# Binder replacements against a sporulation protein from Candidatus Egerieicola

The target is a sporulation protein from Candidatus Egerieicola, and the binder is an antibody Fv, numbered sequentially along each chain.

Target sequence: MTEPKTMMPHQLILEEKSRLSLTGVTGILSFDEACAVVETTLGQLTVEGQHLHIQKSDVETGDLVMDGQVNALSYKPLKKGGDGLLTRLLK

Starting design, heavy and light chains: VH: QVQLQQSGTELKKPGASVKISCKATGYDFTNYFMEWIKQRPGHGLEWIGEIYVSIGLINYNENFKGKATFTANTSSNTVYMQLSSLTSEDSAVYYCARLGPPPGFAYWGQGTLVTVSA VL: DIVMTQSQKFMSTSVGDRVSVTCKASQNISDFLAWYQEKPGQSPKTLIYSATNRYSGVPDRFTGSASGTDFTLTITNVQSEDLAEYFCQQSRSLPRTFGGGTKLEIK

Structure prediction before any mutation:
């Protein structure tokens, strides 16, 4: 048995639009040099840029560091399993 | 065009090892996660783990720690998975797949059949 | 580990019908769910990502939906080429986990 681990608070630090440091990362959903999609404790984060590369990742602490030219950052709200499309169609 | 080409069918005896290759073409494979998936008949799909080659980042499913080992050869654009101490429970088709974009396993290799029998 | 459950192992349908393949997560996974199709003799192919979005080249008759931890892949106007096994898969947390699969038979 292992003790439960406390999730790190999500933080985002962007230096010189070229080094992005994240905490509270719970998963990586997609990554390439132009776009990264990651899950965080505060929602899905999309990073758009050029020449993006992962420099460091630690699954237990939720740390992720990437380098490259960062052009945009956007969050998608955390969902609770989503509202069903069927629920909307029944109206 | 992105392609993942896996090595051919393997027939092995219990206790042996096997090393499966996955050659990537059409993209910079060092800057994407490569996923490994096991498929046994009647047991569905099981995620083995993933590798991000440029920094040697590896995540194993706990169930496969000690069983599976990922390596890569950047000059040949190839990722390898070695399975050790083979048993009949390791008989399966093994896939490599690229993680995204978009989210999900965007490209799949053709699969490698491993058969373990006395 | 997050368990993904596909309670129907086999389903049978006819060309032109509507069929729904269901998948239940053991805990909240938000929309971090994908659907895969595996046709006989072929590798799996991704149909749906983020619960509802079609991959490029996937026909409109494939639709993903979600309600809480219940996820559904709906196939309308079923075609003979839809003969396959369908898997759901979550990526909310490691390890990534798959449902047990649903084999769709076309009469």
């Amino acid at each position: 048995m292992t003790e439960p681990k406390t999730m790190m608070p999500h933080q985002l630090i962007l230096e010189e639009k070229s080094r992005l440091s994240l905490t509270g990362v719970t998963g990586i959903l997609s990554f390439d040099e132009a776009c990264a999609v990651v899950e965080t404790t505060l929602g899905q984060l999309t990073v758009e840029g050029q020449h993006l590369h992962i420099q460091k990742s630690d699954v237990e602490t939720g740390d992720l560091v990437m380098d490259g030219q960062v052009n945009a950052l956007s969050y998608k709200p955390l969902k609770k399993g989503g509202d069903g499309l069927l629920t909307r169609l029944l109206k | 065009q992105v392609q993942l080409q896996q090595s051919g069918t393997e027939l092995k005896k219990p206790g042996a090892s096997v090393k499966i290759s996955c050659k990537a073409t059409g993209y910079d494979f060092t800057n994407y996660f490569m996923e490994w998936i096991k498929q046994r008949p009647g047991h569905g799909l099981e995620w083995i783990g993933e590798i991000y080659v440029s920094i040697g980042l590896i995540n194993y499913n706990e169930n496969f720690k000690g069983k599976a080992t990922f390596t890569a050869n950047t000059s040949s654009n190839t990722v390898y998975m070695q399975l050790s101490s083979l048993t009949s429970e390791d008989s399966a088709v093994y896939y490599c797949a690229r993680l995204g974009p978009p989210p999900g396993f965007a490209y799949w290799g053709q699969g490698t059949l491993v058969t373990v029998s006395a | 580990d997050i368990v993904m459950t596909q309670s129907q192992k086999f389903m049978s349908t006819s060309v032109g019908d509507r069929v729904s393949v269901t998948c239940k997560a053991s805990q909240n996974i938000s929309d971090f769910l994908a659907w895969y199709q595996e046709k006989p003799g072929q590798s799996p192919k991704t149909l749906i990502y983020s619960a509802t979005n079609r991959y490029s080249g996937v026909p409109d008759r494939f639709t993903g939906s979600a309600s809480g931890t219940d996820f559904t892949l709906t196939i309308t106007n079923v075609q003979s080429e839809d003969l396959a096994e369908y898997f759901c898969q979550q990526s909310r947390s490691l390890p990534r986990t798959f449902g047990g699969g649903t084999k769709l038979e076309i009469k």

All structures and binding outcomes described here are computed by a model; none has been measured.

## Heavy-chain isoleucine 55 to leucine

Heavy-chain isoleucine 55 to leucine is likely, relative to the running best (here the starting design), strongly detrimental to binding the target. Ile55 sits in CDR-H2, where it packs against target Ile54 and Gln55. The model cannot place the new leucine reliably, so its contacts are unknown. The two side chains match in size and greasiness, so simple chemistry doesn't explain so large a predicted drop. The starting design stays the running best.

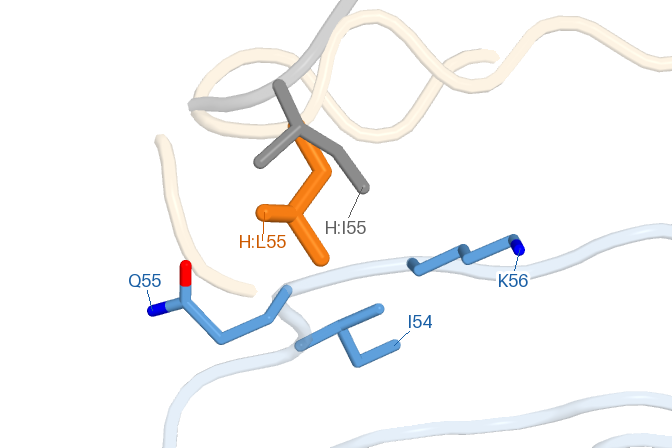
Heavy-chain isoleucine 55 to leucine, laid onto the earlier design's pose near target Ile54, Gln55 and Lys56, with the old side chain gray, the new one orange and the target blue. The close-ups each come from a single predicted structure, whose polar contacts are dashed; the text goes by what most predictions agree on, which may be fewer bonds.

## Heavy-chain asparagine 31 to serine, tyrosine 52 to glycine and leucine 99 to serine

With heavy-chain asparagine 31 to serine, tyrosine 52 to glycine and leucine 99 to serine in place, the binder plausibly binds the target far worse. In the starting design, Asn31 in CDR-H1 hydrogen-bonds to target His53 and to the backbone of target Leu52. Tyr52 in CDR-H2 packs on target Phe31 and Ile54 and hydrogen-bonds to the backbone of Ile54. Leu99 in CDR-H3 packs on target Leu29 and Ser30. All three replacements are smaller, so lost contact area probably contributes, though the modelled pose is too uncertain to show how much each matters. The starting design is kept.

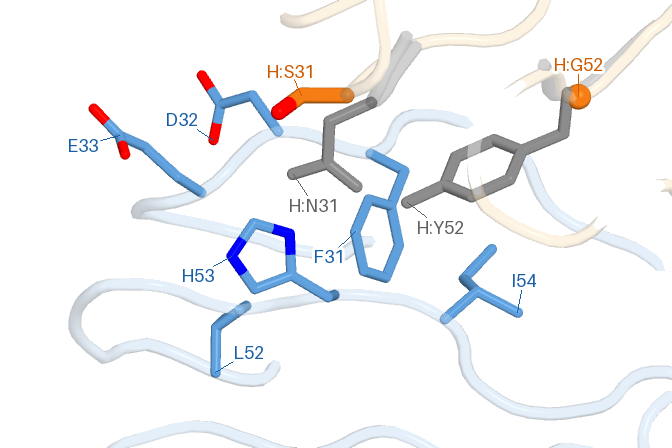
Heavy-chain asparagine 31 to serine and tyrosine 52 to glycine, laid onto the earlier design's pose near target Phe31, Asp32, Glu33, Leu52, His53 and Ile54.

## Heavy-chain tyrosine 52 to tryptophan and leucine 57 to histidine, light-chain phenylalanine 32 to tyrosine

Should the binder carry heavy-chain tyrosine 52 to tryptophan, heavy-chain leucine 57 to histidine and light-chain phenylalanine 32 to tyrosine, its affinity for the target is predicted to fall sharply. Heavy-chain Leu57, in CDR-H2, packs on target Ser57. Light-chain Phe32, in CDR-L1, lies against target Leu29, Glu39 and Gln44. Tryptophan keeps an aromatic ring at heavy-chain 52 but is bulkier, which may strain a site that tyrosine already fills. No replacement is placed with confidence, and the three effects can't be separated. The starting design still leads.

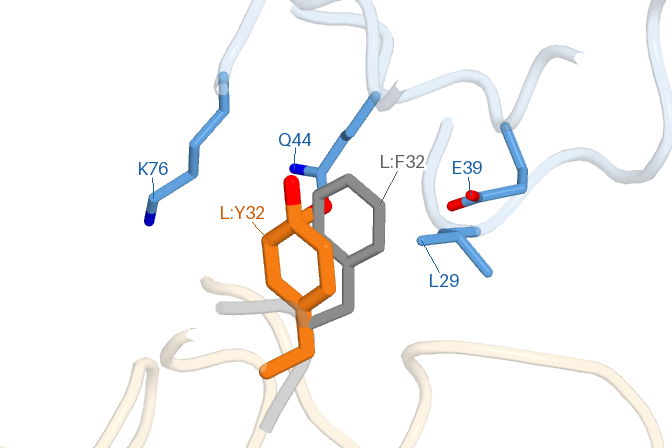
Light-chain phenylalanine 32 to tyrosine near target Leu29, Glu39, Gln44 and Lys76.

## Heavy-chain tyrosine 32 to phenylalanine, phenylalanine 33 to glutamine and leucine 99 to isoleucine

If heavy-chain tyrosine 32 to phenylalanine, phenylalanine 33 to glutamine and leucine 99 to isoleucine go ahead, the running best is expected to be by far the better binder of the target. Tyr32 and Phe33 are neighbors in CDR-H1: the first packs on target Asp32, the second on target Ile28 and Ile54. Glutamine is polar where Phe33 meets two greasy target side chains, a plausible source of trouble. The new contacts are unresolved, however, and the other two replacements could share the blame. The starting design carries on.

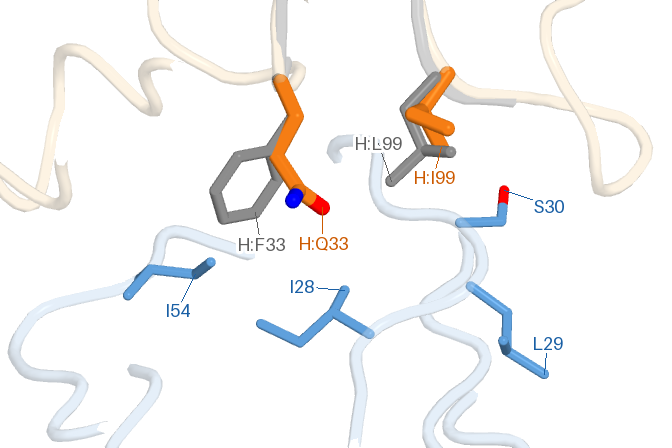
Heavy-chain phenylalanine 33 to glutamine and leucine 99 to isoleucine, laid onto the earlier design's pose near target Ile28, Leu29, Ser30 and Ile54.

## Heavy-chain tyrosine 32 to leucine, tyrosine 52 to asparagine and leucine 99 to isoleucine

The predicted outcome of heavy-chain tyrosine 32 to leucine, tyrosine 52 to asparagine and leucine 99 to isoleucine is a large loss of binding to the target. Tyr32 touches target Asp32, Tyr52 covers target Phe31 and Ile54, and Leu99 rests on target Leu29 and Ser30. Asparagine at 52 is smaller and has no aromatic ring, so it probably covers the greasy pair less well. The model gives no dependable position for any of the three new side chains, and the starting design remains the one to beat.

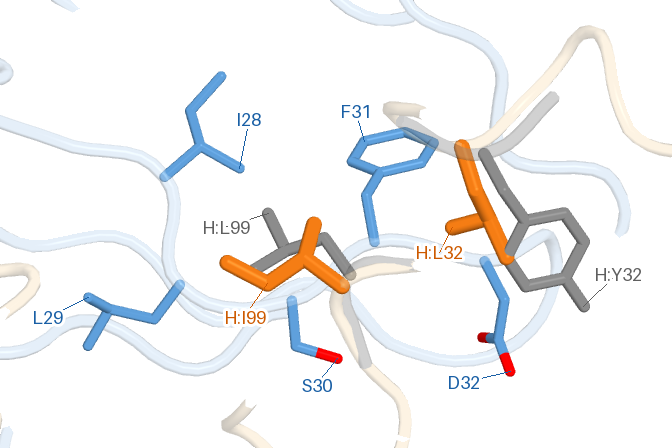
Heavy-chain leucine 99 to isoleucine and tyrosine 32 to leucine, laid onto the earlier design's pose near target Ile28, Leu29, Ser30, Phe31 and Asp32.

## Heavy-chain tyrosine 32 to glutamate, leucine 57 to phenylalanine and proline 102 to threonine

The variant with heavy-chain tyrosine 32 to glutamate, leucine 57 to phenylalanine and proline 102 to threonine has been compared with the running best, and its predicted binding was judged much worse. Tyr32 lies against target Asp32, so glutamate brings a second negative charge close to the first; repulsion is a reasonable suspect. Leu57 packs on target Ser57, while Pro102, in CDR-H3, makes only marginal contact with target Ser30. With the new pose uncertain, the shares of the three can't be assigned. The starting design is retained.

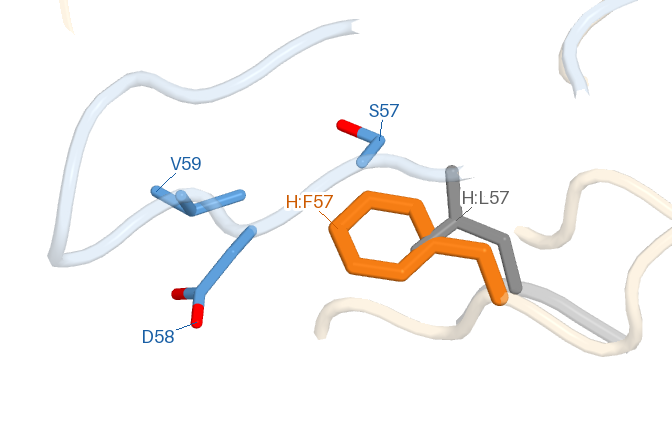
Heavy-chain leucine 57 to phenylalanine, laid onto the earlier design's pose near target Ser57, Asp58 and Val59.

## Heavy-chain tyrosine 32 to tryptophan and tyrosine 52 to threonine, light-chain serine 30 to glutamine

The combination of heavy-chain tyrosine 32 to tryptophan, heavy-chain tyrosine 52 to threonine and light-chain serine 30 to glutamine is likely, relative to the running best, strongly detrimental to binding the target. Light-chain Ser30, in CDR-L1, has no lasting contact with the target, whereas both heavy-chain tyrosines do. Threonine can still hydrogen-bond, but it is much smaller than tyrosine and probably leaves target Phe31 and Ile54 less covered. The replacements' own contacts can't be read with confidence. The starting design holds its place.

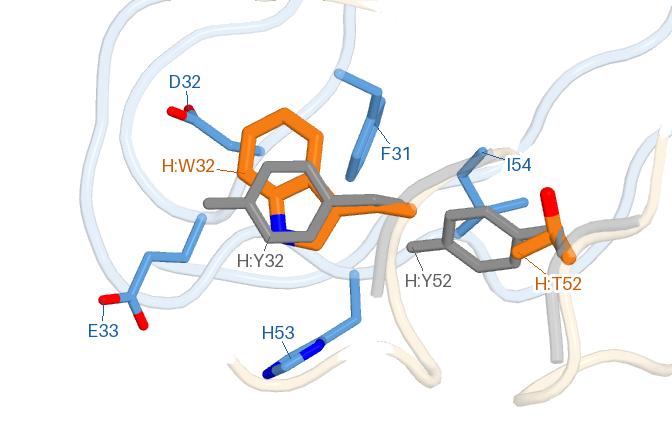
Heavy-chain tyrosine 52 to threonine and tyrosine 32 to tryptophan, laid onto the earlier design's pose near target Phe31, Asp32, Glu33, His53 and Ile54.

## Light-chain phenylalanine 32 to tyrosine, threonine 52 to serine and arginine 92 to lysine

With light-chain phenylalanine 32 to tyrosine, threonine 52 to serine and arginine 92 to lysine in place, the binder plausibly binds the target better. Tyr32 keeps the packing on target Leu29, Glu39 and Gln44, and adds hydrogen bonds to Glu39 and to the backbone of Gln44. The added hydroxyl makes that possible and may help. Lys92, in CDR-L3, keeps the salt bridge to target Glu39 but gives up arginine's hydrogen bond to target Thr26. Residue 52, in CDR-L2, has no steady target contact before or after. On the heavy chain, Tyr32 gains a hydrogen bond to target Asp32 and Ser54 engages target His53, while Asn31 stops packing on His53. The gain belongs to the set, which becomes the new running best.

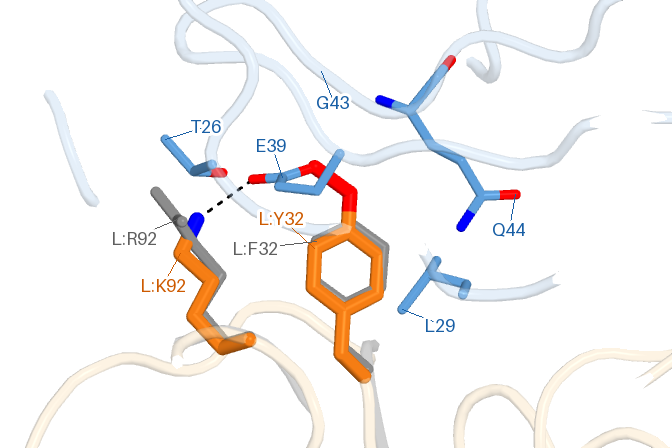
Light-chain phenylalanine 32 to tyrosine and arginine 92 to lysine near target Thr26, Leu29, Glu39, Gly43 and Gln44.

## Heavy-chain tyrosine 52 to arginine, light-chain serine 30 to glycine and tyrosine 32 to phenylalanine

Should the binder carry heavy-chain tyrosine 52 to arginine, light-chain serine 30 to glycine and light-chain tyrosine 32 to phenylalanine, its affinity for the target is predicted to fall steeply. Arginine puts a positive charge where heavy-chain Tyr52 had packed on greasy Phe31 and Ile54 of the target, which is probably a poor match. Phenylalanine also removes the light-chain hydroxyl that had bonded to target Glu39 and Gln44. The new arrangement is not modelled with confidence, so neither change can be singled out. The running best is unchanged.

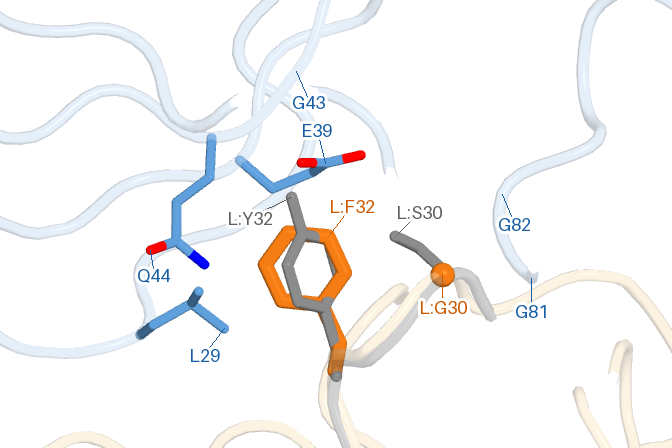
Light-chain tyrosine 32 to phenylalanine and serine 30 to glycine, laid onto the earlier design's pose near target Leu29, Glu39, Gly43, Gln44, Gly81 and Gly82.

## Heavy-chain tyrosine 52 to leucine

If heavy-chain tyrosine 52 to leucine goes ahead, the running best is predicted to be by far the better binder of the target. This candidate tests the position alone. Leucine is greasy enough for target Phe31 and Ile54, but it lacks the aromatic ring and the hydroxyl, and so cannot replace the side-chain hydrogen bond to the backbone of Ile54. That loss probably matters, although leucine's actual position is unclear. The design with light-chain Tyr32, Ser52 and Lys92 stays in front.

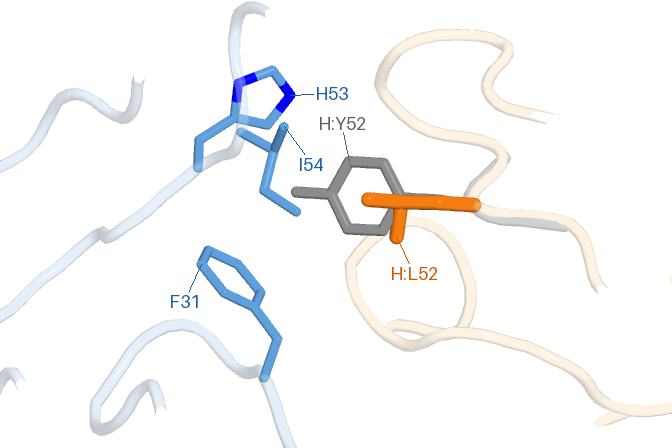
Heavy-chain tyrosine 52 to leucine, laid onto the earlier design's pose near target Phe31, His53 and Ile54.

## Light-chain asparagine 28 to methionine and tyrosine 32 to glutamine

The predicted outcome of light-chain asparagine 28 to methionine and tyrosine 32 to glutamine is a gain in binding to the target. Both residues sit in CDR-L1. Residue 28 goes from no steady contact to a marginal one with target Gly81. At 32, glutamine keeps the packing on target Leu29 and Glu39 and hydrogen-bonds to target Gln44, but gives up tyrosine's hydrogen bond to Glu39. A smaller polar side chain may suit this mixed surface, though the pair was changed together and neither can claim the gain. Both are carried forward in the new running best.

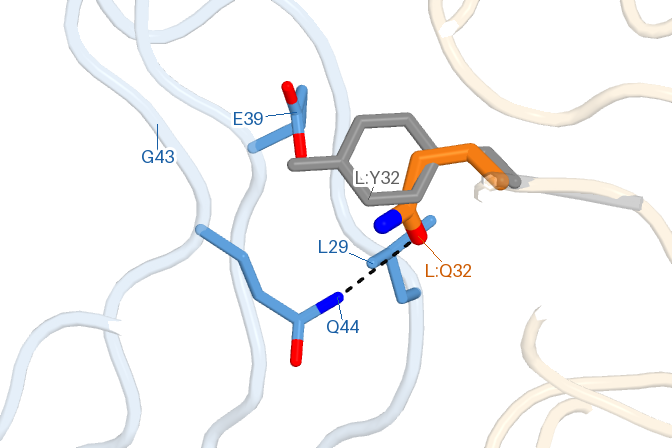
Light-chain tyrosine 32 to glutamine near target Leu29, Glu39, Gly43 and Gln44.

## Light-chain glutamine 32 to tyrosine

The variant with light-chain glutamine 32 to tyrosine has been compared with the running best, and its predicted binding was judged much worse. Methionine 28 stays, so this isolates residue 32. The tyrosine now packs on target Val37 and Gln44 and hydrogen-bonds to Gln44 and Thr46, leaving Leu29 and Glu39. Heavy-chain contacts go too: Tyr32 loses its hydrogen bond to target Asp32, Leu99 its packing on target Ile28, and Pro103 its packing on target Leu29. Tyrosine's greater bulk may favor this shifted arrangement. Glutamine 32 is kept.

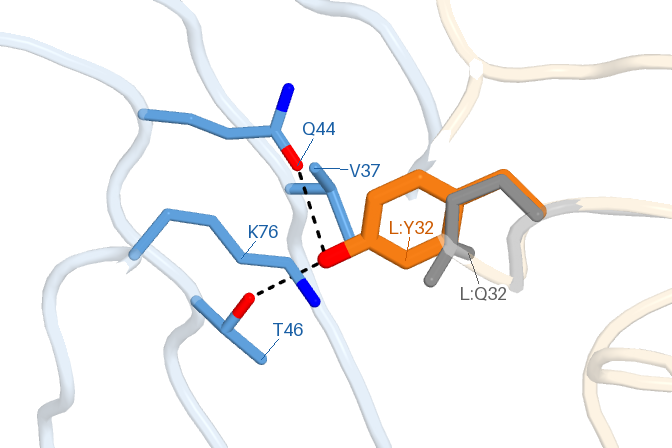
Light-chain glutamine 32 to tyrosine, with the old binder laid onto the new pose, near target Val37, Gln44, Thr46 and Lys76.

## Heavy-chain asparagine 31 to serine and phenylalanine 33 to methionine

The pairing of heavy-chain asparagine 31 to serine and phenylalanine 33 to methionine is likely, relative to the running best, strongly detrimental to binding the target. Serine 31 trades the hydrogen bond to the backbone of target Leu52 for contact with target Glu33, including a hydrogen bond. Phe33 had packed on target Ile28, Phe31 and Ile54; methionine, greasy but not aromatic, holds no steady contact. Ser54 also lets go of target His53. Losing the aromatic packing is a likely contributor, but the two replacements are not separated. The running best stands.

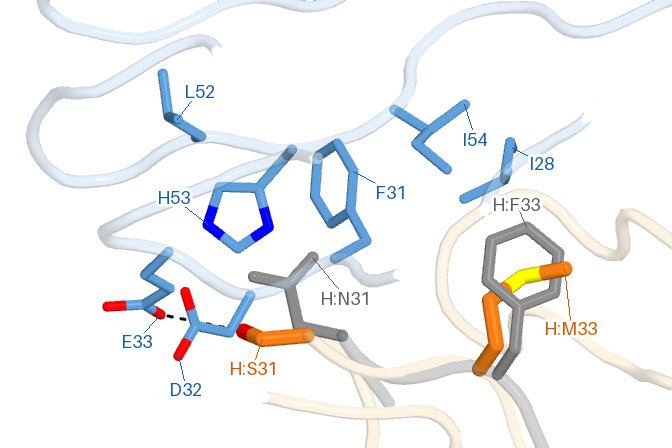
Heavy-chain asparagine 31 to serine and phenylalanine 33 to methionine near target Ile28, Phe31, Asp32, Glu33, Leu52, His53 and Ile54.

## Heavy-chain tyrosine 52 to histidine, light-chain glutamine 32 to tyrosine and lysine 92 to arginine

With heavy-chain tyrosine 52 to histidine, light-chain glutamine 32 to tyrosine and light-chain lysine 92 to arginine in place, the binder plausibly binds the target far worse. Light-chain tyrosine 32 is already predicted to be costly on its own in this background, so it may account for much of the drop. Histidine is smaller and more polar than the tyrosine it replaces against target Phe31 and Ile54. Arginine retains the positive charge that lysine offers target Glu39. None of the new contacts is modelled reliably, and the running best is again kept.

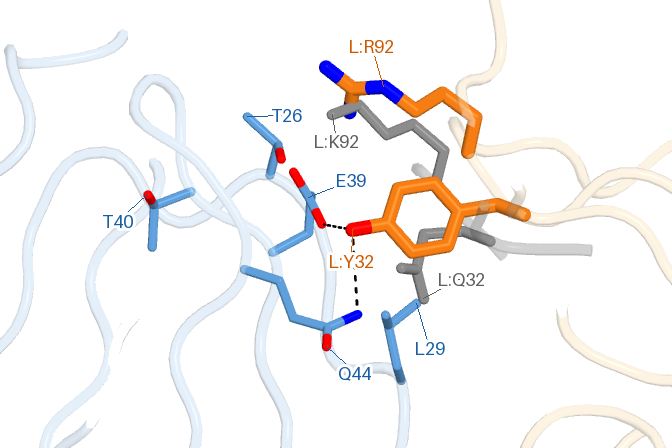
Light-chain glutamine 32 to tyrosine and lysine 92 to arginine near target Thr26, Leu29, Glu39, Thr40 and Gln44.

## Heavy-chain tyrosine 32 to asparagine

Should the binder carry heavy-chain tyrosine 32 to asparagine, its affinity for the target is predicted to rise substantially. Tyr32 packs on target Asp32 and hydrogen-bonds to it. Asparagine gives up both contacts and instead hydrogen-bonds to the backbone of target Phe31. A compact, uncharged polar side chain may simply fit better here, although the contact list alone does not account for so large a gain. As the only change, asparagine 32 earns the predicted improvement and joins the running best.

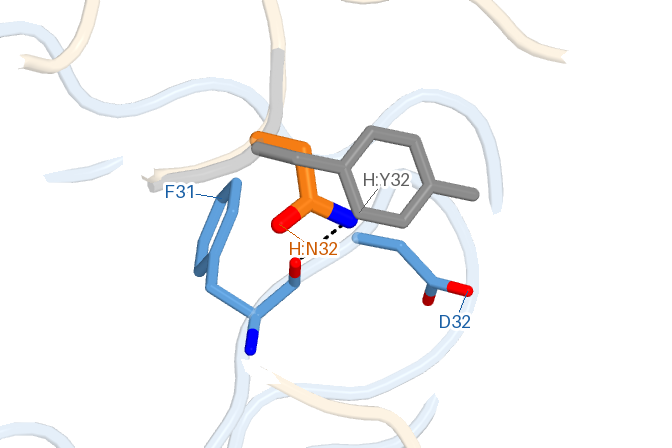
Heavy-chain tyrosine 32 to asparagine near target Phe31 and Asp32.

## The overall best design

The last candidate is the overall best, and it is predicted to bind far better than the starting design. It carries heavy-chain asparagine 32 and light-chain methionine 28, glutamine 32, serine 52 and lysine 92.

Final design, heavy and light chains: VH: QVQLQQSGTELKKPGASVKISCKATGYDFTNNFMEWIKQRPGHGLEWIGEIYVSIGLINYNENFKGKATFTANTSSNTVYMQLSSLTSEDSAVYYCARLGPPPGFAYWGQGTLVTVSA VL: DIVMTQSQKFMSTSVGDRVSVTCKASQMISDQLAWYQEKPGQSPKTLIYSASNRYSGVPDRFTGSASGTDFTLTITNVQSEDLAEYFCQQSKSLPRTFGGGTKLEIK

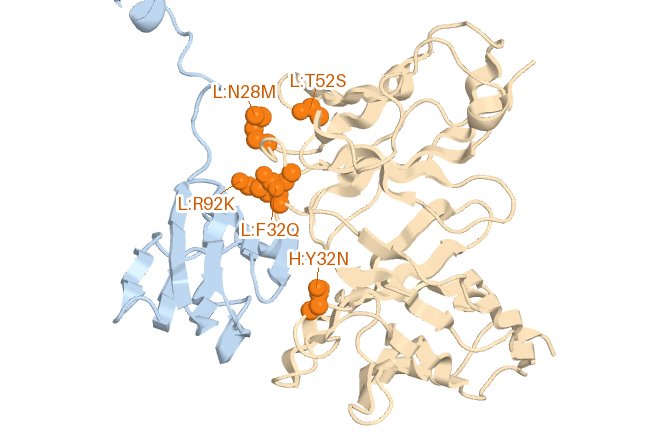
The whole final complex, with the target pale blue, the binder pale orange and the side chains that differ from the start shown as orange spheres.

## What this target wants from a binder

The predictions favor a heavy chain that covers the greasy patch formed by target Ile28, Phe31 and Ile54. Tyrosine is the side chain to keep at heavy-chain 52: seven different replacements there all come with large predicted losses, and leucine shows it alone. An aromatic ring plus a hydroxyl is the likely requirement. Phenylalanine at 33 also looks worth keeping, since glutamine and methionine both accompany large losses, though always with other changes.

Heavy-chain 55 favors isoleucine over leucine, for reasons the contacts leave open. Leucine at 57 and 99 and asparagine at 31 are sensible to retain, but their replacements were only tried in groups. Heavy-chain 32, beside target Asp32, favors asparagine over tyrosine. Phenylalanine, leucine, glutamate and tryptophan fared badly there in combinations, and an added negative charge is a particular risk.

On the light chain, position 32 faces target Leu29, Glu39 and Gln44 and favors glutamine; going back to tyrosine is predicted to be costly once methionine 28 is present. Position 92 wants a positive charge for target Glu39. Lysine belongs to the best design, but its advantage over arginine is not isolated. Aspartate 31, never varied, pairs with target Lys76 and is reasonable to leave alone. Light-chain 28 and 52 touch the target little or not at all, so their value remains uncertain.